User: The target is a putative bacterial transcriptional regulator of the ArsR family: MTATTDPSAAPECVHPEAVERVVRNAPAPAEVATVAALFKLLGDPTRARLLYALLEAGELCVCDLAAATGTSETTVSQALRLLRGADVVDGRREGRNVFYRLADSHVRMLLEVSRTHVSHPTGLEPR

The starting binder is an antibody Fv: VH: QVQLQQSGAELVRPGTSVKISCKASGYTFTDHLMGWVKQRPGHGLEWIGDIHPFFGRTNYNEKFKGKATLTADTSSSTAYMQLSSLTSEDSAVYFCATENGELDYWGQGTTLTVSS VL: DIQMTQSSSSFSVSLGDRTTITCKASEDISNVLAWFQQKPGNAPRLLISGATTLQTGVPSRFSGSGSGKDYTLSITSLQTEDVATYYCQQGYDDLLTFGGGTKLEIK

The two are predicted to dock like this:
Amino acid sequence: MTATTDPSAAPECVHPEAVERVVRNAPAPAEVATVAALFKLLGDPTRARLLYALLEAGELCVCDLAAATGTSETTVSQALRLLRGADVVDGRREGRNVFYRLADSHVRMLLEVSRTHVSHPTGLEPR
Amino acid sequence: QVQLQQSGAELVRPGTSVKISCKASGYTFTDHLMGWVKQRPGHGLEWIGDIHPFFGRTNYNEKFKGKATLTADTSSSTAYMQLSSLTSEDSAVYFCATENGELDYWGQGTTLTVSS
Amino acid sequence: DIQMTQSSSSFSVSLGDRTTITCKASEDISNVLAWFQQKPGNAPRLLISGATTLQTGVPSRFSGSGSGKDYTLSITSLQTEDVATYYCQQGYDDLLTFGGGTKLEIK
Repeated sequence: MTATTDPSAAPECVHPEAVERVVRNAPAPAEVATVAALFKLLGDPTRARLLYALLEAGELCVCDLAAATGTSETTVSQALRLLRGADVVDGRREGRNVFYRLADSHVRMLLEVSRTHVSHPTGLEPR
Repeated sequence: QVQLQQSGAELVRPGTSVKISCKASGYTFTDHLMGWVKQRPGHGLEWIGDIHPFFGRTNYNEKFKGKATLTADTSSSTAYMQLSSLTSEDSAVYFCATENGELDYWGQGTTLTVSS
Repeated sequence: DIQMTQSSSSFSVSLGDRTTITCKASEDISNVLAWFQQKPGNAPRLLISGATTLQTGVPSRFSGSGSGKDYTLSITSLQTEDVATYYCQQGYDDLLTFGGGTKLEIK
């Protein structure tokens, strides 16, 4: 019944059924690449600062975002163009201004969860 | 050393389409927007639009909607611009340029001549 | 759309002189403005970002100034290699809009 004392037996995977389930249900490589690209885009402190300003205020123009984050208007404009190119923010024209907002509820949820996770006193070193 | 290598000059007839390529090297292609600019003699520079090479979203100058179509292929690090329903007004030099903040690295330009 | 106007299409200037090129936006663009230099047969070259920030490798005789709707590119002690066409470009409204260009000639 316990025939596992053979020292020549090579180590096998510990949980072969779980491994098979992971392989069987893995997201497509393109989906994984897209998720990775999104996190890379969000992983810039300047872009993150702008996104949390939009989360707080709902909608801001370039001038307001610059004032709120202490970032130059040119830097803000450039970052927003990149974020819009990835559908993370959306812009609405009103006169001379474009008012930016987070594109959808998924982006808002991701930002909220991320802030909650890093604020946990025992898990991470926020600051 | 960022390099943008554009496809060669094109001589085409009115009513046809053309596809101009822009192959990127020396930077991470998927990290920056790729912009496209038209230059006709006497008309200066006109921004056509840009594309996020990975996410594929485009932003067009309204003047070029329906005229230009921007695409990108991440596997070859190449951006494309297709111009449709060509007329003599489309004869110009076309540039691709990276938008790393500004239009900071430019391709060499592709001359398009539309001749009847 | 925001329109960018360069009032002079060309200037004739002497070597060594100070030259200014102006650019006016139809609306306040909050210094979201770039300056480009283009010589015949070449792609444009970015000189100045954010109205005033000189790009790496651009000679210090170039400078930018202005605010609101009114912007200026200055060239002190003009050199022969500065003969080119100069374009301003705004990026405030999620679009990029160029001015019509100002050609600088030696005379």

Where is the site?

Advisor: It centres on the target's helical stretch from E73 to A86, flanked by A33 to L41, C61 to C63, and R93 to Y100. Numbering is sequential along each chain, and residues not marked heavy or light are the target's. Every structure and outcome here is computed, not measured. Each design is compared with the template, the best so far.

User: Heavy N59 packs against R84, and light L95 against R93. Does heavy N59V + light L95I bind more tightly or loosely?

Advisor: More loosely, by prediction. Neither replacement holds a steady contact, and light D93's backbone hydrogen bond moves from R93 to R81. These beta-branched side chains may fit poorly, though either could be responsible.

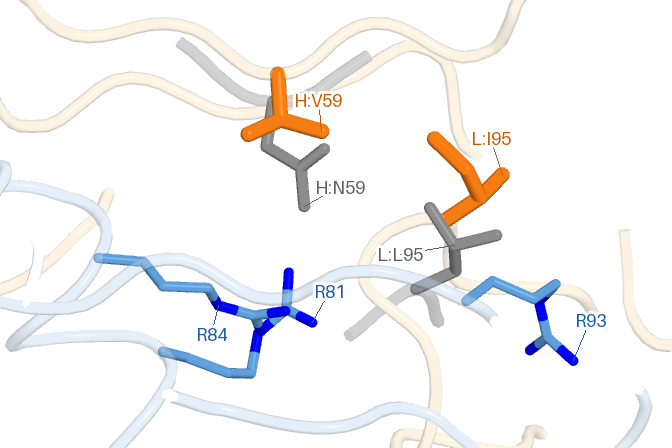
Heavy N59V + light L95I near R81, R84 and R93, with old side chains gray, new ones orange and target residues blue. Each close-up shows one of several predicted models, with close polar atoms joined by dashes; the text follows the consensus of the predictions, so the two can differ.

User: Light S30 rests on E73, and light L96 on R81. Claim: light S30Y + light L96E binds better. Agree?

Advisor: Disagree; predicted binding is about equal, so the template stays. The tyrosine also reaches C63 and the glutamate forms a salt bridge with R81, but light L95 leaves R93. Gains and losses may cancel.

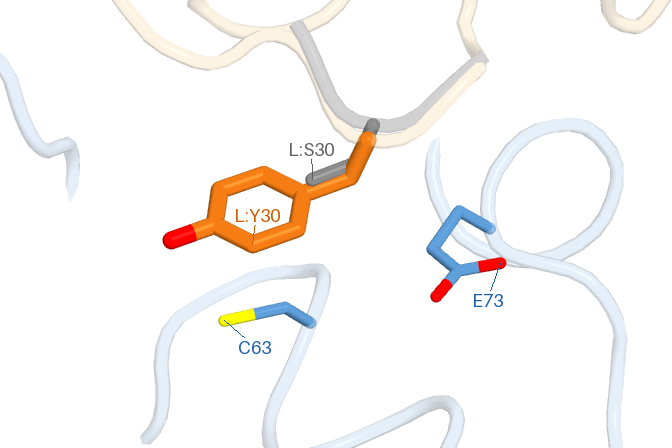
Light S30Y with C63 and E73.

User: Heavy F55 contacts A37 and A86; light Y92 contacts V62 and hydrogen-bonds to N97. With heavy F55S + light Y92L, is binding stronger or weaker?

Advisor: Much weaker, as modelled, with no reliable placement of the antibody. Removing both aromatic rings probably costs substantial packing.

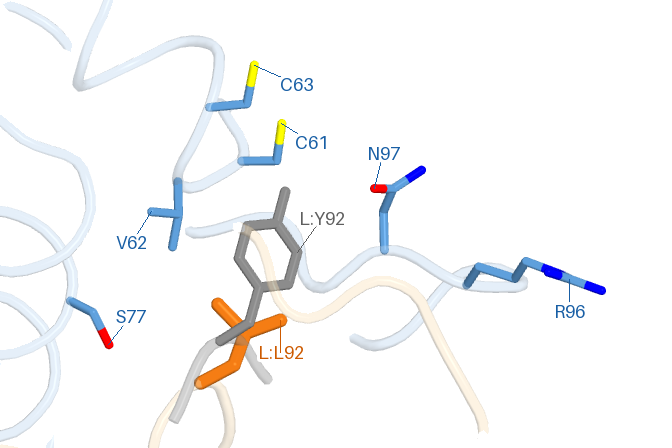
Light Y92L with V62, C63, R96 and N97.

User: Heavy F55V + heavy E102R changes that same phenylalanine and a glutamate hydrogen-bonded to Q78. Keep or drop?

Advisor: Drop it; predicted binding suffers badly, and the complex is uncertain. Valine may be too short to replace the ring, while arginine brings positive charge toward an arginine-rich surface.

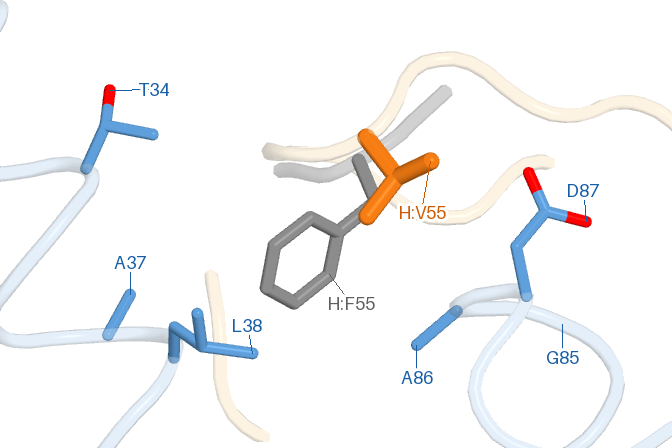
Heavy F55V with A37, L38 and A86.

User: Heavy D50 forms a salt bridge with R81. Light D94 forms one with R84, and its backbone bonds to R81. Estimate the effect of heavy D50R + light D94Q.

Advisor: It likely impairs binding severely, and no dependable arrangement emerges. Two acids facing target arginines disappear, and the new arginine could repel R81.

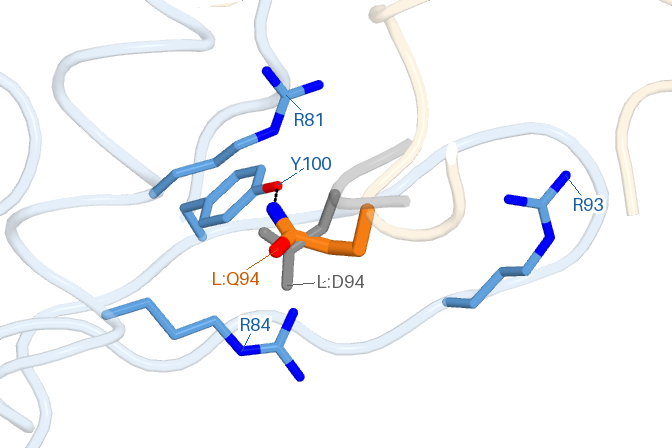
Light D94Q with R81 and R84.

User: Light N31's backbone hydrogen-bonds to T74, and light L96 lies against R81. Is light N31Q + light L96Q tighter or looser?

Advisor: Looser, in the prediction. Light Q31 only grazes T74, while light Q96 still meets R81. Light S30 gains a bond to E73, but contacts with Q78 and R93 are lost, suggesting a shifted fit.

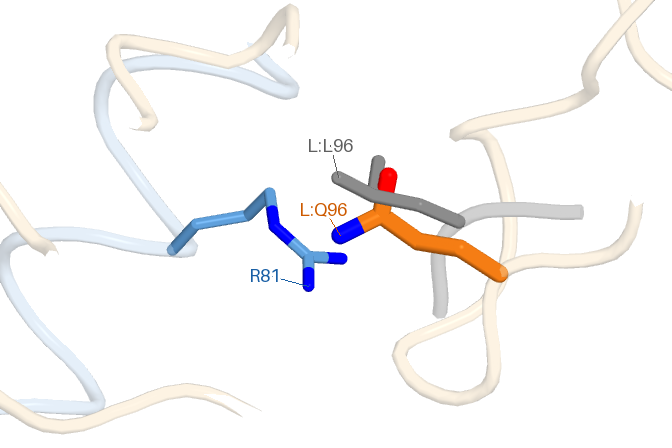
Light L96Q with R81.

User: Light D93's backbone bonds to R93, and light D94 engages R81 and R84. Claim: light D93N + light D94E improves on the template.

Advisor: Disagree; computed binding is about equal, so neither is kept. The glutamate preserves both interactions and adds a hydrogen bond to Y100, perhaps offsetting the asparagine's faint contact with R93.

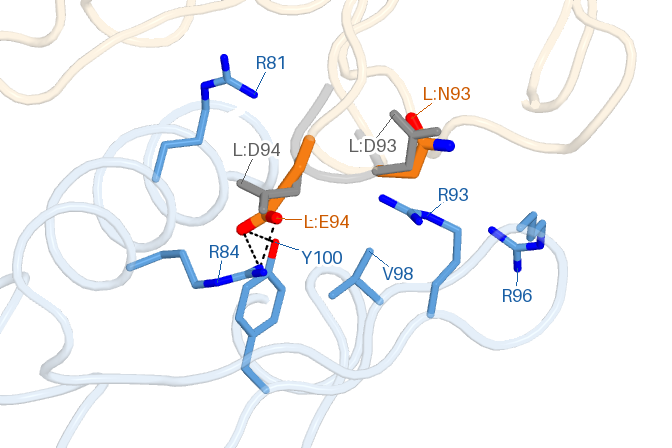
Light D93N + light D94E near R81, R84, R93 and Y100.

User: Heavy G101 only brushes Q78, and light T52 has no consistent target contact. Heavy G101N + light T52S: stronger or weaker?

Advisor: Stronger, by prediction, making this the template. The asparagine hydrogen-bonds to Q78, while the serine makes no steady contact. The amide pairing is the likelier cause, though neither mutation is tried alone.

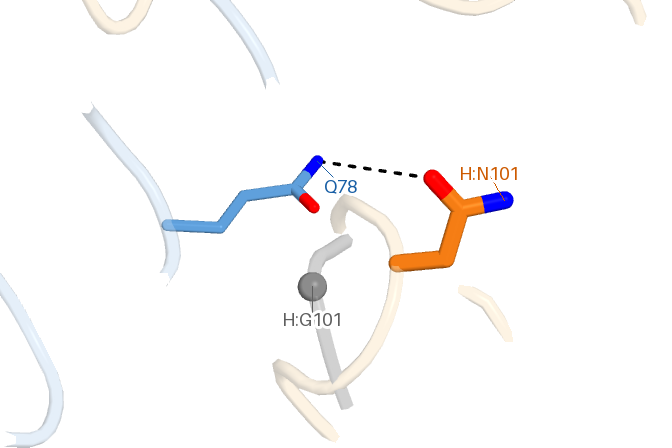
Heavy G101N with Q78.

User: Heavy H32 just reaches L82, and light L33 just reaches T74. Keep or drop heavy H32T + light L33I?

Advisor: Drop it; modelled binding suffers. The threonine still grazes L82, the isoleucine loses touch with T74, and heavy N101's hydrogen bond to Q78 disappears. The original residues may help shape the loops.

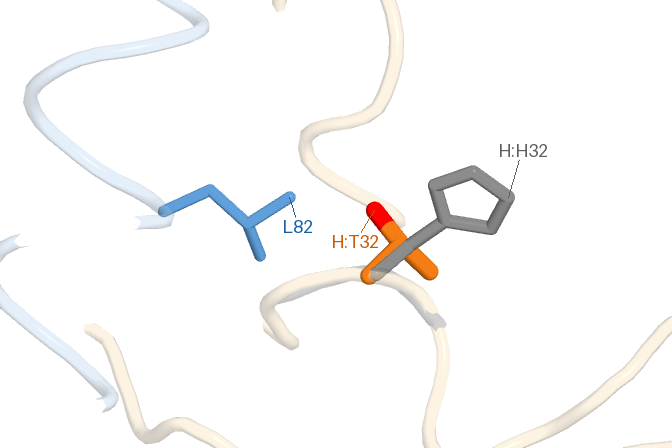
Heavy H32T with L82.

User: Light S30 now skims C63 and E73, and light D94 forms salt bridges with R81 and R84. What is the estimate for light S30Q + light D94L?

Advisor: It likely impairs binding, so the template stands. The glutamine bonds to C63's backbone and the leucine packs against R84, V98 and Y100. That apparently cannot repay the lost salt bridges and lost contacts with T74 and R93.

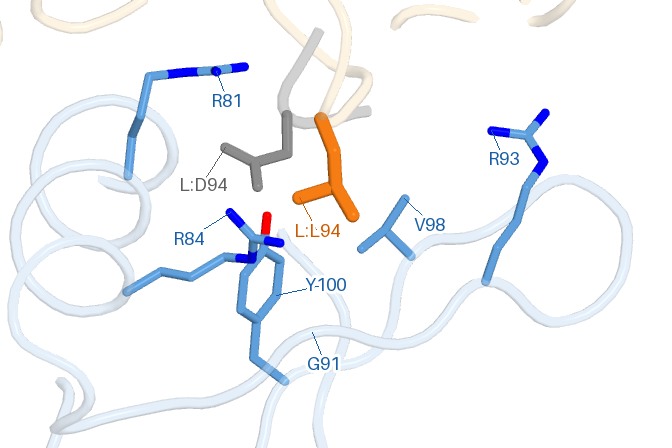
Light D94L with R81, R84, V98 and Y100.

User: Heavy L33 sits against R81 and L82. Does heavy L33R tighten or loosen binding?

Advisor: It is predicted to loosen it greatly, leaving no trustworthy pose. Arginine probably crowds this nonpolar contact and repels R81.

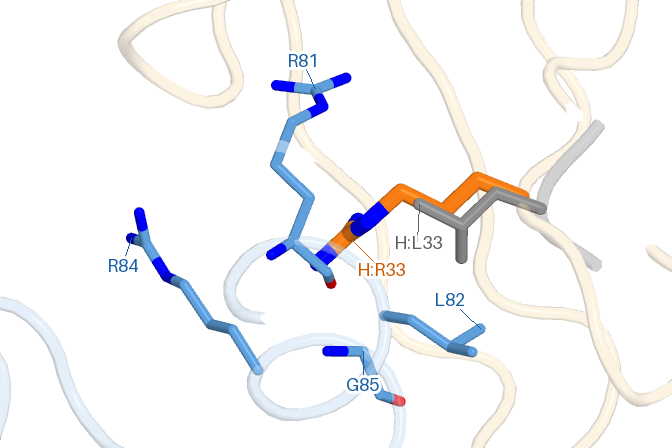
Heavy L33R laid onto the earlier design's pose, with R81 and L82.

User: Light L96 still packs against R81. Claim: light L96Q alone binds better.

Advisor: Disagree; predicted binding is far worse. Glutamine still touches R81, but heavy D50 and heavy E99 lose their salt bridges to it, and heavy N101 its bond to Q78. New bonds elsewhere apparently cannot compensate. Leucine may help position R81, whereas the earlier glutamate could offer its own salt bridge.

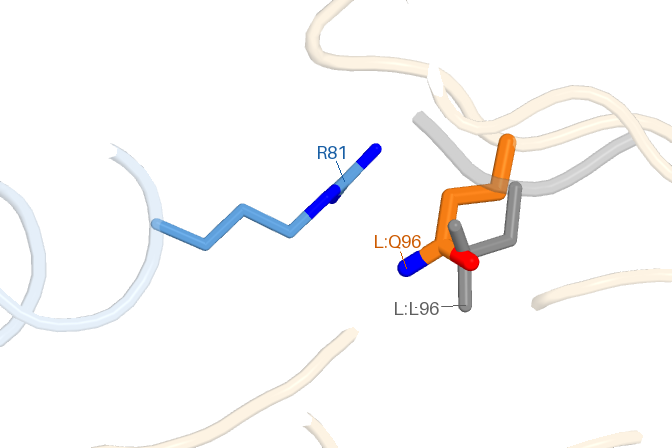
Light L96Q with R81.

User: Light G91's backbone hydrogen-bonds to S77. Light G91H: stronger or weaker?

Advisor: Stronger, as computed, so it becomes the template. Histidine keeps that bond, adds another to S77, and packs against S77 and Q78. This seems to outweigh contacts lost by heavy E102, light N31 and light L96.

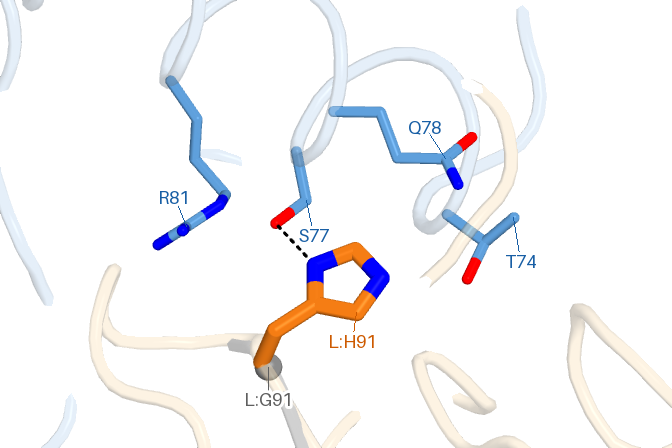
Light G91H with T74, S77, Q78 and R81.

User: Light D94 pairs with both R81 and R84. Keep or drop light D94E alone?

Advisor: Drop it; predicted binding suffers. Glutamate bonds to Y100 and keeps the R84 salt bridge but not the R81 one, while heavy D50 and heavy N59 lose R84. Its extra length may disturb this network, although it is tolerated alongside light D93N in the starting design.

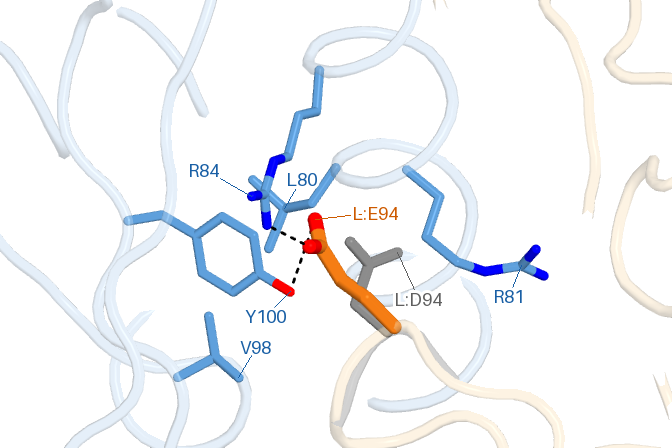
Light D94E with R81, R84 and Y100.

User: Heavy R57 lies on G85 and forms a salt bridge with D87; light H91 holds S77 and Q78. Estimate the effect of heavy R57G + light H91G.

Advisor: It likely improves binding, and becomes the template. Heavy G57 bonds backbone to backbone with G85, heavy H52 gains L82, and heavy F55 gains L38. Light G91 keeps its backbone bond to S77 and light N31 regains T74, though light D94 loses its salt bridge to R81.

Only heavy R57G separates this design from the template before light G91H, which it also outranks. Removing the arginine plausibly lets the loop settle closer.

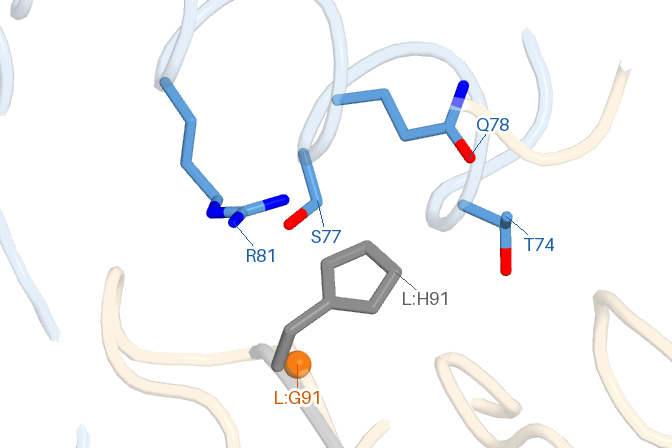
Light H91G with T74, S77, Q78 and R81.

User: Which design is best overall?

Advisor: This last one, predicted to bind far better than the start, with a confidently modelled interface. It carries heavy R57G + heavy G101N + light T52S: VH: QVQLQQSGAELVRPGTSVKISCKASGYTFTDHLMGWVKQRPGHGLEWIGDIHPFFGGTNYNEKFKGKATLTADTSSSTAYMQLSSLTSEDSAVYFCATENNELDYWGQGTTLTVSS VL: DIQMTQSSSSFSVSLGDRTTITCKASEDISNVLAWFQQKPGNAPRLLISGASTLQTGVPSRFSGSGSGKDYTLSITSLQTEDVATYYCQQGYDDLLTFGGGTKLEIK

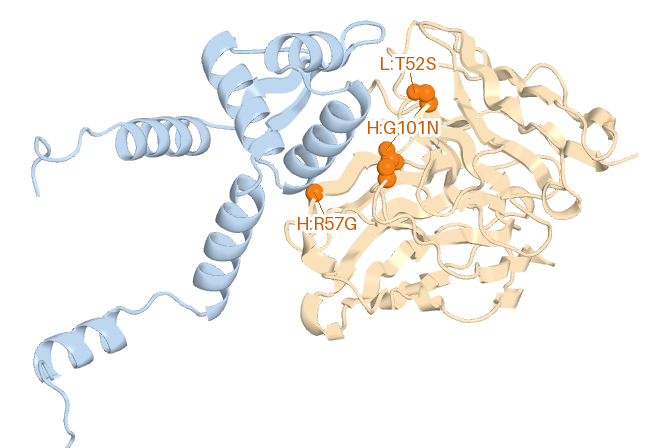
The final complex, with the target pale blue, the binder pale orange and side chains differing from the start as orange spheres.

User: What does this target want from a binder?

Advisor: The predictions favor acids around R81 and R84, supplied by heavy D50, heavy E99 and light D94, with heavy L33 and light L96 packing against R81. They favor aromatic rings too: heavy F54 and heavy F55 over the patch around A37, and light Y92 by V62 and N97, although evidence for those rings comes only from contacts and paired mutations. Glycine suits heavy 57 beside G85, and asparagine appears to suit heavy 101 beside Q78. Light 91 accepts glycine or histidine against S77.

They disfavor arginine at heavy 33 and probably heavy 50 and heavy 102, glutamine at light 96, and lengthening or neutralizing light D94. A new contact offers little if it unsettles the network around the target's arginines.